The target is a DUF6916 domain-containing protein from a Saprospiraceae bacterium.

Target sequence: MNIATFQELVGQEFKVTFSEEHEYMLTLAKVLEGNPIPELELEPYTLEFIGDVDSPVYSQGSFVVNHEKLGDMTLFLIPRQPDKNGIYYDCIVS

Starting nanobody, numbered sequentially: QVQLQESGGGLVQPGGSLRLSCAASGTGALLLIAGWYRQAPGKERELVASILPDGRTKYAESVEGRFTISRDNVKNTLYLQMNSLKPEDTAMYYCRDFIADSWGQGTQVTVSS

Backbone model:
């Protein structure tokens, strides 16, 4: 999936299923280009998701992420330290 | 920062098997885009296997069908199962984390009769 697809969705909500009965809407806040990896012919990028500050912080793992235009995706989400604005998760896509 | 430590190398006869391990430690995501390289005496370092975050793998033609890369996200460990080893597989084997751009110190594999 190419980076432009996600760049067009910045600011939109994605539904993340962390566990049975624990679904949260996370906002795609940023799409950040990573360094190219020519040996693998990859241009990885990072999706930054932010969740409500009142939500629990989930440990890193693979979760189903849904968006109405993209359908279901399995993304590996890595939590970052929360702040007053919310709970951050990073996803590296390649 | 990410630190990588390879193990599992050694001396083995042609046709034998070895399993290399690469233990990763540090903060953040570990080994999400990772691979194994090798360098034989007098040759350039070459990529032999890679693994992506979704688990897709890729192999150099010279090792495909004989080597299997895998990853354990709980132990933060990358593996290389090497079967049907040949003398030309003799090399120092290195683990690399492509996100952190980190390398291990290497583990020697020697295939000799």
């Amino acid at each position: 999936m190419n980076i432009a697809t996600f760049q067009e969705l910045v600011g939109q909500e994605f539904k993340v299923t962390f566990s049975e009965e624990h679904e949260y809407m996370l906002t795609l806040a940023k799409v950040l280009e990573g360094n190219p990896i020519p040996e693998l012919e990859l241009e990885p990028y990072t999706l930054e998701f932010i969740g409500d500050v009142d939500s629990p912080v989930y440990s890193q793992g693979s979760f189903v992420v849904n968006h109405e235009k993209l359908g279901d995706m399995t993304l590996f989400l890595i939590p970052r330290q929360p702040d007053k604005n919310g709970i951050y998760y990073d996803c590296i896509v390649s | 920062q990410v630190q990588l430590q390879e193990s599992g190398g050694g001396l083995v006869q042609p046709g034998g098997s070895l399993r290399l391990s690469c233990a990763a430690s540090g903060t953040g995501a570990l080994l999400l885009i990772a691979g194994w390289y090798r360098q034989a005496p007098g040759k350039e370092r070459e990529l032999v296997a890679s693994i992506l975050p979704d688990g897709r793998t890729k192999y150099a033609e010279s090792v495909e069908g004989r080597f299997t890369i895998s990853r354990d996200n709980v132990k933060n460990t990358l593996y290389l199962q090497m079967n049907s080893l040949k003398p030309e597989d003799t090399a120092m084997y290195y683990c690399r984390d492509f996100i952190a751009d980190s390398w291990g110190q290497g583990t020697q594999v020697t295939v000799s009769s």

None of these binders was made or tested, so all structures and binding effects are predictions.

## Design 1

The binder's Phe98, in CDR3, rests against target Ile37 and Leu40. What does Phe98→Lys do?

It is predicted to diminish binding greatly, and no reliable complex emerges. A charged side chain probably suits this hydrophobic patch poorly. The starting design remains the running best.

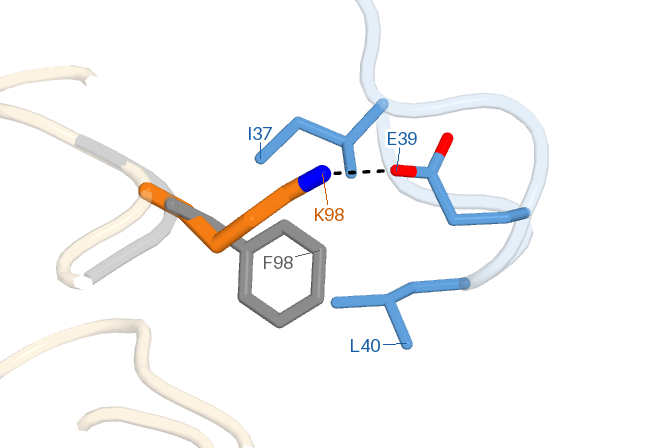
Phe98→Lys near target Ile37, Glu39 and Leu40, with the old side chain gray, the new one orange and target residues blue. Each close-up shows one of several predicted models, with close polar atoms joined by dashes; the description keeps to bonds found in a majority of the models.

## Design 2

What if Phe98→Gly simply removes the ring that covers target Ile37 and Leu40?

Predicted binding diminishes. Gly98 only grazes Ile37, and binder Leu32 leaves target Phe76. Binder Tyr37 and Ile99 gain packing against target Glu39 and Pro44, respectively, but apparently cannot replace the ring.

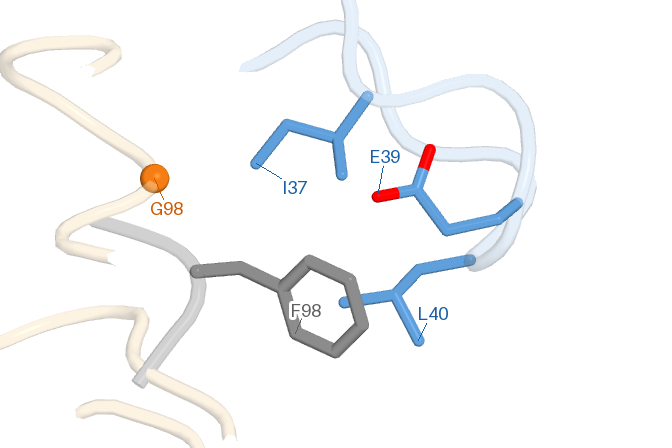
Phe98→Gly beside target Ile37, Glu39 and Leu40.

## Design 3

In CDR2, Arg56 just brushes target Ser94. How does Arg56→Phe fare?

Binding is predicted to stay about level. Phenylalanine finds no lasting contact, which suggests that the arginine's light touch contributes little here.

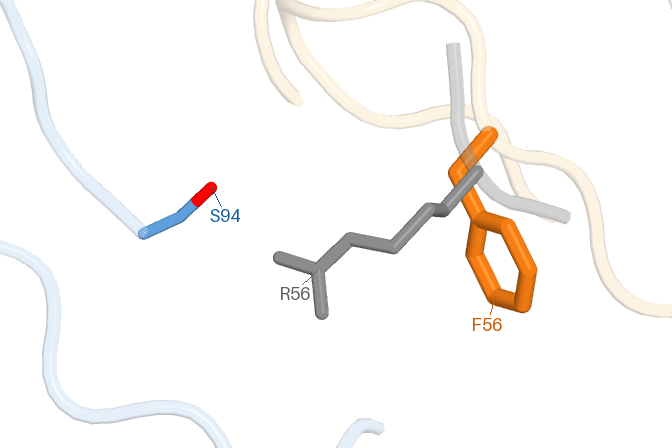
Arg56→Phe with target Ser94.

## Design 4

Gly55, also in CDR2, has no steady partner on the target. Does adding a charge through Gly55→Asp matter?

The prediction hardly moves. Aspartate finds no partner either, so its charge probably stays in solvent.

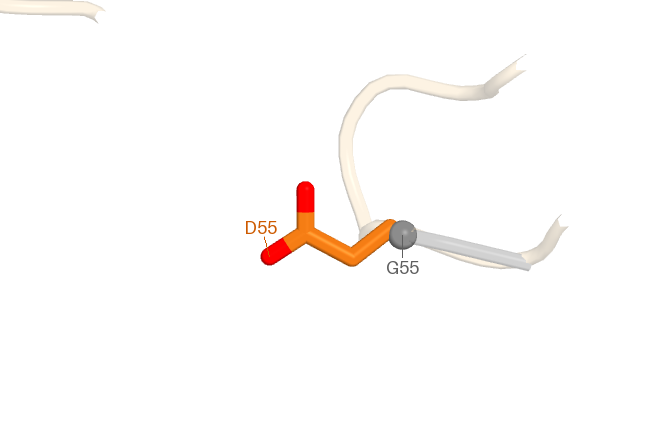
Gly55→Asp, with no target residue near enough to draw.

## Design 5

In CDR2, Ser50 meets target Leu40, while Leu52 skims target Leu40, Leu42 and Ser94. Binder Phe98 covers target Ile37 and Leu40. What comes of combining Ser50→Tyr, Leu52→Asn and Phe98→Gln?

Together they are predicted to diminish binding. Tyr50 contacts both target leucines and hydrogen-bonds to Leu40's backbone, Asn52 only grazes Ser94, and Gln98 keeps the ring's partners. Binder Leu47 also reaches Leu40, and binder Lys58 forms a salt bridge with target Glu41. Polar glutamine on a hydrophobic patch may outweigh these gains, though no substitution is isolated.

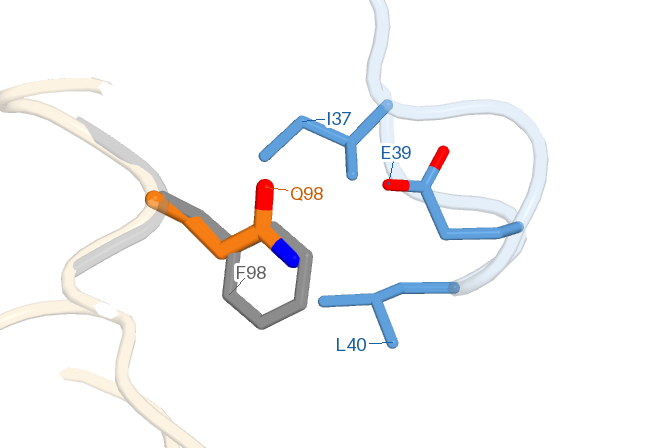
Phe98→Gln near target Ile37, Glu39 and Leu40.

## Design 6

Phe98→Val puts a smaller hydrophobic group where the ring spans target Ile37 and Leu40. What follows?

This is predicted to diminish binding. Val98 reaches only Ile37, which binder Ile33 no longer contacts. Binder Leu47 gains packing with Leu40 and binder Lys58 a hydrogen bond to its backbone, but valine seems too short to fill the site.

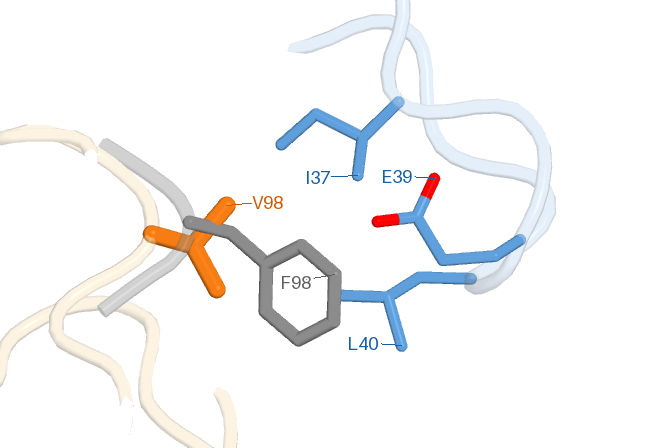
Phe98→Val with target Ile37, Glu39 and Leu40.

## Design 7

Ile33, in CDR1, lies against target Ile37 and Pro44. Binder Arg56 brushes target Ser94, and binder Phe98 covers target Ile37 and Leu40. How do Ile33→Tyr, Arg56→Leu and Phe98→Val fare together?

Predicted binding diminishes sharply, leaving no trustworthy pose to inspect. Val98 alone costs less, so the other substitutions probably add harm, perhaps through crowding by tyrosine.

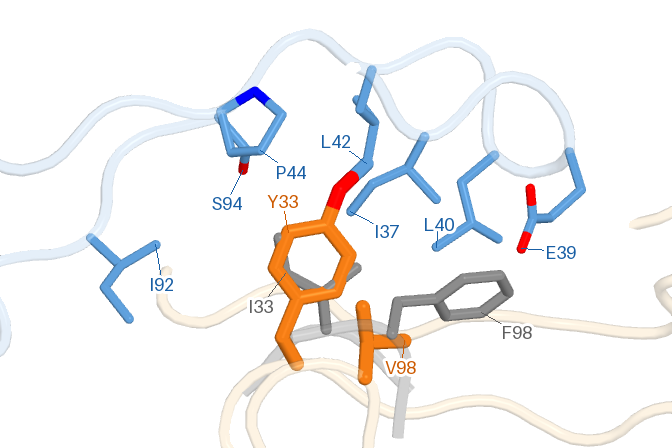
Ile33→Tyr and Phe98→Val among target residues including Ile37, Leu40 and Pro44.

## Design 8

Isoleucine is one carbon larger than valine. What does Phe98→Ile do at the ring's site on target Ile37 and Leu40?

It is predicted to diminish binding. Ile98 holds Ile37 but misses Leu40, although binder Leu52 settles against target Leu42. The position seems to need reach as well as hydrophobicity.

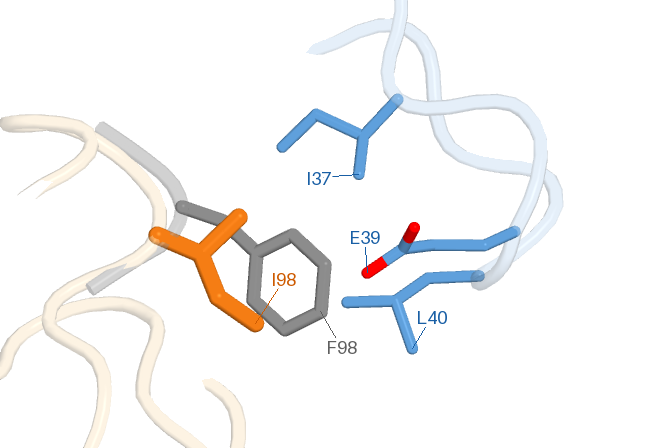
Phe98→Ile beside target Ile37, Glu39 and Leu40.

## Design 9

Gly28 in CDR1 grazes target Gln60. In CDR3, Arg96 forms a salt bridge with target Glu39, and Ile99 leans on target Ile92. What is the effect of Gly28→Ser, Arg96→Glu and Ile99→Thr?

The set is predicted to diminish binding. Ser28 and Glu96 have no steady contacts, and Thr99 scarcely reaches Ile92. Repulsion from Glu39 and lost hydrophobic packing are both plausible, but cannot be separated.

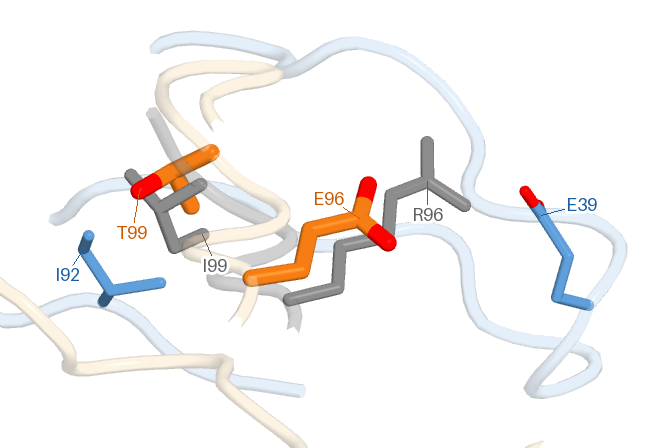
Arg96→Glu and Ile99→Thr with target Glu39 and Ile92.

## Design 10

Binder Ile33 sits against target Ile37 and Pro44. How does Ile33→Lys change things?

It greatly diminishes predicted binding, and the nanobody cannot be placed with confidence. Burying a charge among nonpolar residues is the likely cost.

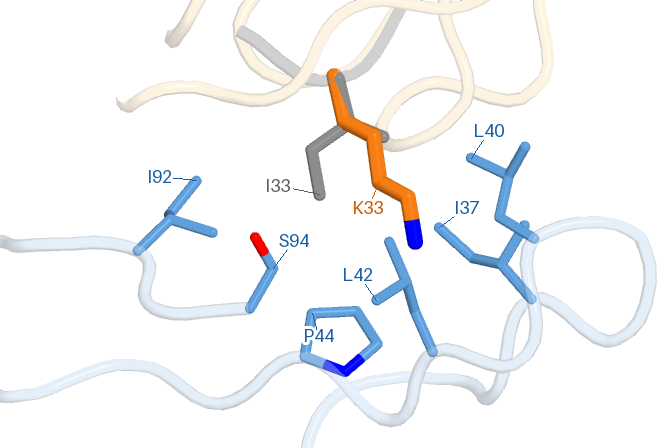
Ile33→Lys, laid onto the earlier design's pose, near target residues including Ile37 and Pro44.

## Design 11

Binder Gly28 makes only glancing contact with target Gln60. What does Gly28→His bring?

Predicted binding is essentially unchanged. Histidine brushes target Arg80 instead, apparently trading one marginal contact for another.

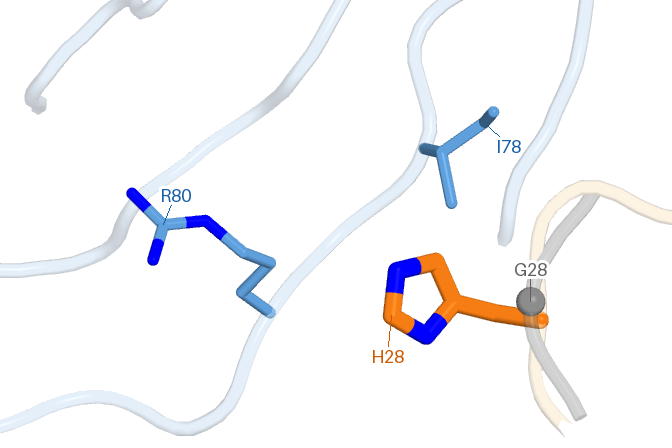
Gly28→His near target Ile78 and Arg80.

## Design 12

Binder Leu52 skims target Leu40, Leu42 and Ser94. What happens with Leu52→Lys?

Little changes in predicted binding. Lys52 packs against Leu42 and Ser94, perhaps using its hydrocarbon stem while the charged tip stays in water.

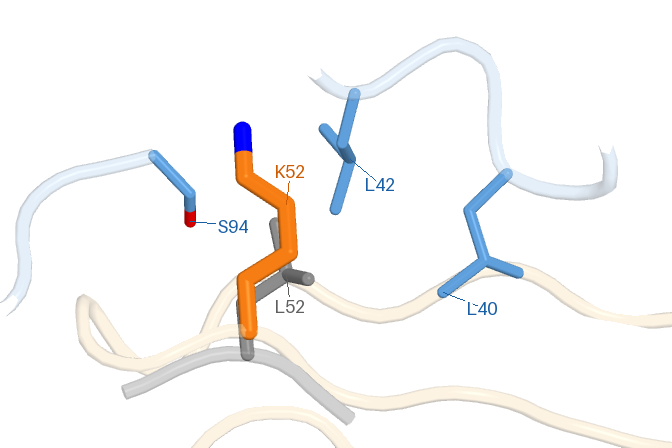
Leu52→Lys with target Leu40, Leu42 and Ser94.

## Design 13

What if the same leucine, lightly touching target Leu40, Leu42 and Ser94, is enlarged by Leu52→Trp?

The substitution is predicted to diminish binding. Trp52 presses against both target leucines, while binder Pro53 replaces binder Leu32 on target Phe76. The bulky ring may push the nanobody into a poorer fit.

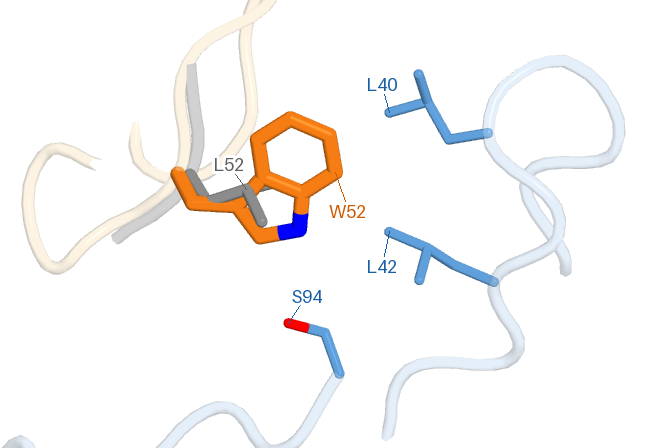
Leu52→Trp near target Leu40, Leu42 and Ser94, with the old binder laid onto the new pose.

## Design 14

Binder Ser50 abuts target Leu40. Does Ser50→Ile make a difference?

Binding is predicted to hold steady. Isoleucine meets the same leucine and gains no other partner, so its extra hydrophobic surface seems to add little. The starting design is still the running best.

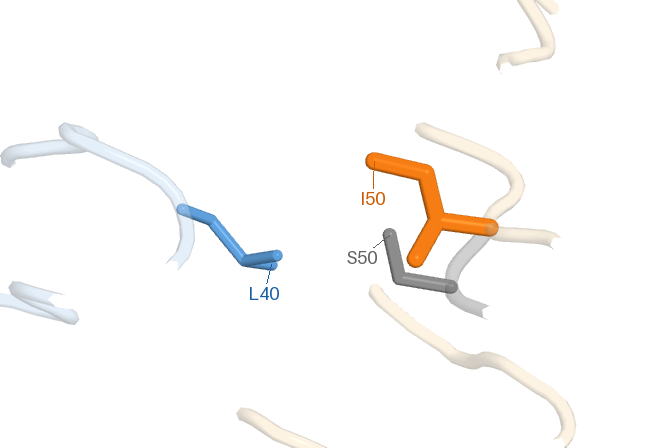
Ser50→Ile beside target Leu40.

## Design 15

Pro53, in CDR2, lightly touches target Ile92 and Ser94. What does Pro53→Glu do?

It is predicted to boost binding. Glu53 packs against target Val93 and Ser94 and hydrogen-bonds to both the backbone and side chain of Ser94. Binder Leu52 also closes on target Leu42. The hydrogen bonds, which proline's side chain cannot make, probably explain the gain. This design becomes the running best.

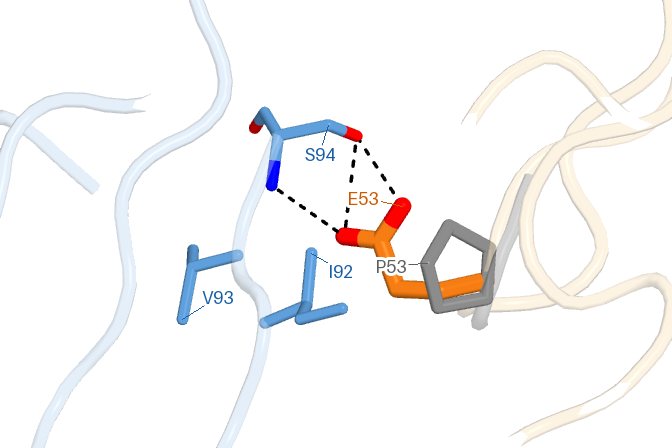
Pro53→Glu with target Ile92, Val93 and Ser94.

## Design 16

With Glu53 carried forward, binder Phe98 still spans target Ile37 and Leu40. How does Phe98→Trp fare?

Predicted binding gets a boost. Trp98 keeps both partners and adds packing and a hydrogen bond with target Glu39, although binder Arg96 loses its salt bridge to that residue. The indole likely suits this site by pairing a broad nonpolar face with an NH donor. Trp98 joins the running best.

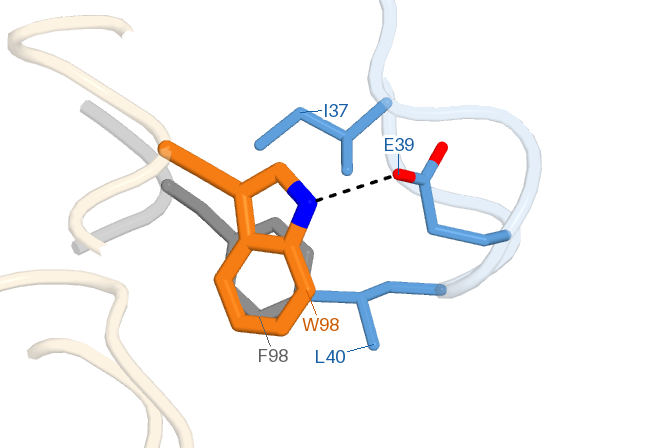
Phe98→Trp near target Ile37, Glu39 and Leu40.

## Design 17

Leu30 and Ala34, in CDR1, lack steady target contacts, while binder Leu52 now rests on target Leu42. What comes of Leu30→Tyr, Ala34→Val and Leu52→Val?

The combination is predicted to boost binding. Tyr30 lies across target Gln60, Phe76 and Ile78, Val34 has no steady partner, and Val52 grazes target Leu42 and Ser94. Binder Lys58 gains a salt bridge with target Glu41. Tyrosine's new packing may contribute, but the credit cannot be divided. All three substitutions enter the running best.

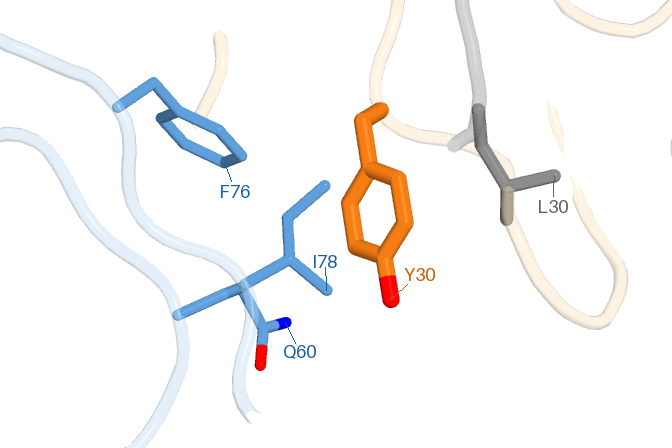
Leu30→Tyr with target Gln60, Phe76 and Ile78.

## Design 18

Binder Leu32, in CDR1, contacts target Phe76 and Ile92. Binder Ile33 meets target Ile37 and Pro44, and binder Ser50 meets target Leu40. What follows from Leu32→Asn, Ile33→Val and Ser50→Thr?

They are predicted to diminish binding severely. Asn32 hydrogen-bonds to target Ser94 and the Ile92 backbone, Val33 shifts to target Leu42, and Thr50 stays on Leu40. Binder Val52 and Ile99 gain packing, but Tyr30 loses target Gln60 and Ile78, and framework Tyr37 loses its hydrogen bond to target Glu39. Disrupted hydrophobic packing along CDR1 is a likely cause, though no single substitution can be blamed.

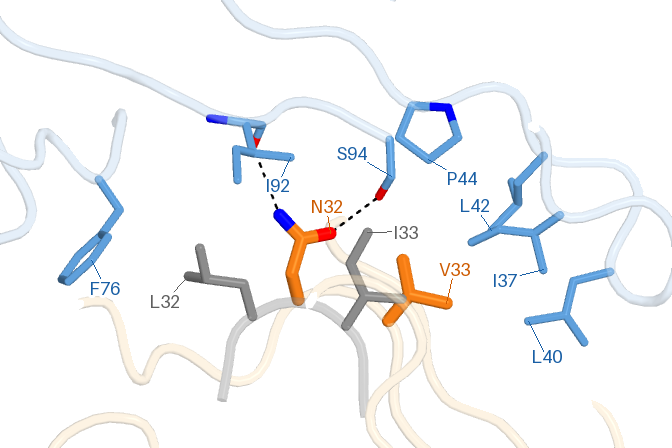
Ile33→Val and Leu32→Asn among target residues including Ile37, Leu42, Phe76, Ile92 and Ser94.

## Design 19

In the running best, Ser50 still touches target Leu40. What does Ser50→Asn do?

Predicted binding stays about the same, so serine is kept. Asn50 maintains the contact, while binder Tyr37 loses its hydrogen bond to target Glu39, suggesting that this bond is dispensable here.

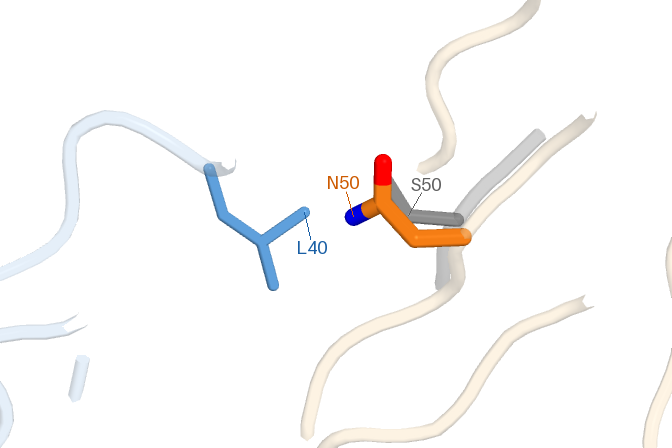
Ser50→Asn beside target Leu40.

## What the target wants

The best overall is design 17, carrying Leu30→Tyr, Ala34→Val, Leu52→Val, Pro53→Glu and Phe98→Trp. Together these are predicted to boost binding greatly over the start, with a confidently modelled interface.

Final sequence: QVQLQESGGGLVQPGGSLRLSCAASGTGAYLLIVGWYRQAPGKERELVASIVEDGRTKYAESVEGRFTISRDNVKNTLYLQMNSLKPEDTAMYYCRDWIADSWGQGTQVTVSS

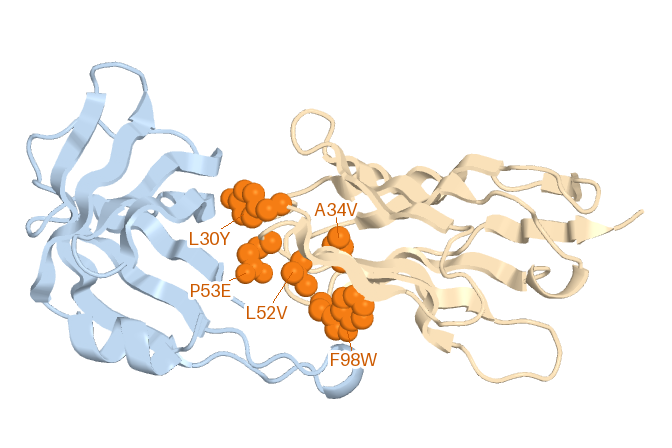
The final complex, with the target pale blue, the binder pale orange and side chains that differ from the start as orange spheres.

The predictions favor a hydrophobic core with polar contacts around it. Binder position 98 does best with a large aromatic over target Ile37 and Leu40, especially tryptophan, which also bonds to target Glu39. Nonpolar Leu32, Ile33 and Ile99 cover target Ile37, Pro44, Phe76 and Ile92, and aromatic Tyr30 extends the surface to target Gln60 and Ile78.

At position 53, the predictions favor glutamate as a hydrogen-bond acceptor for target Ser94. In the final model, binder Arg56 also bonds to Ser94, while binder Lys58 and Tyr37 pair with target Glu41 and Glu39, respectively. Binder positions 28, 50, 55 and 56 tolerate the single substitutions tried.

The predictions disfavor lysine at binder position 33 or 98, smaller side chains at 98 and tryptophan at 52. They also disfavor the combinations that put polar residues at 32, 98 or 99, even where new hydrogen bonds appear.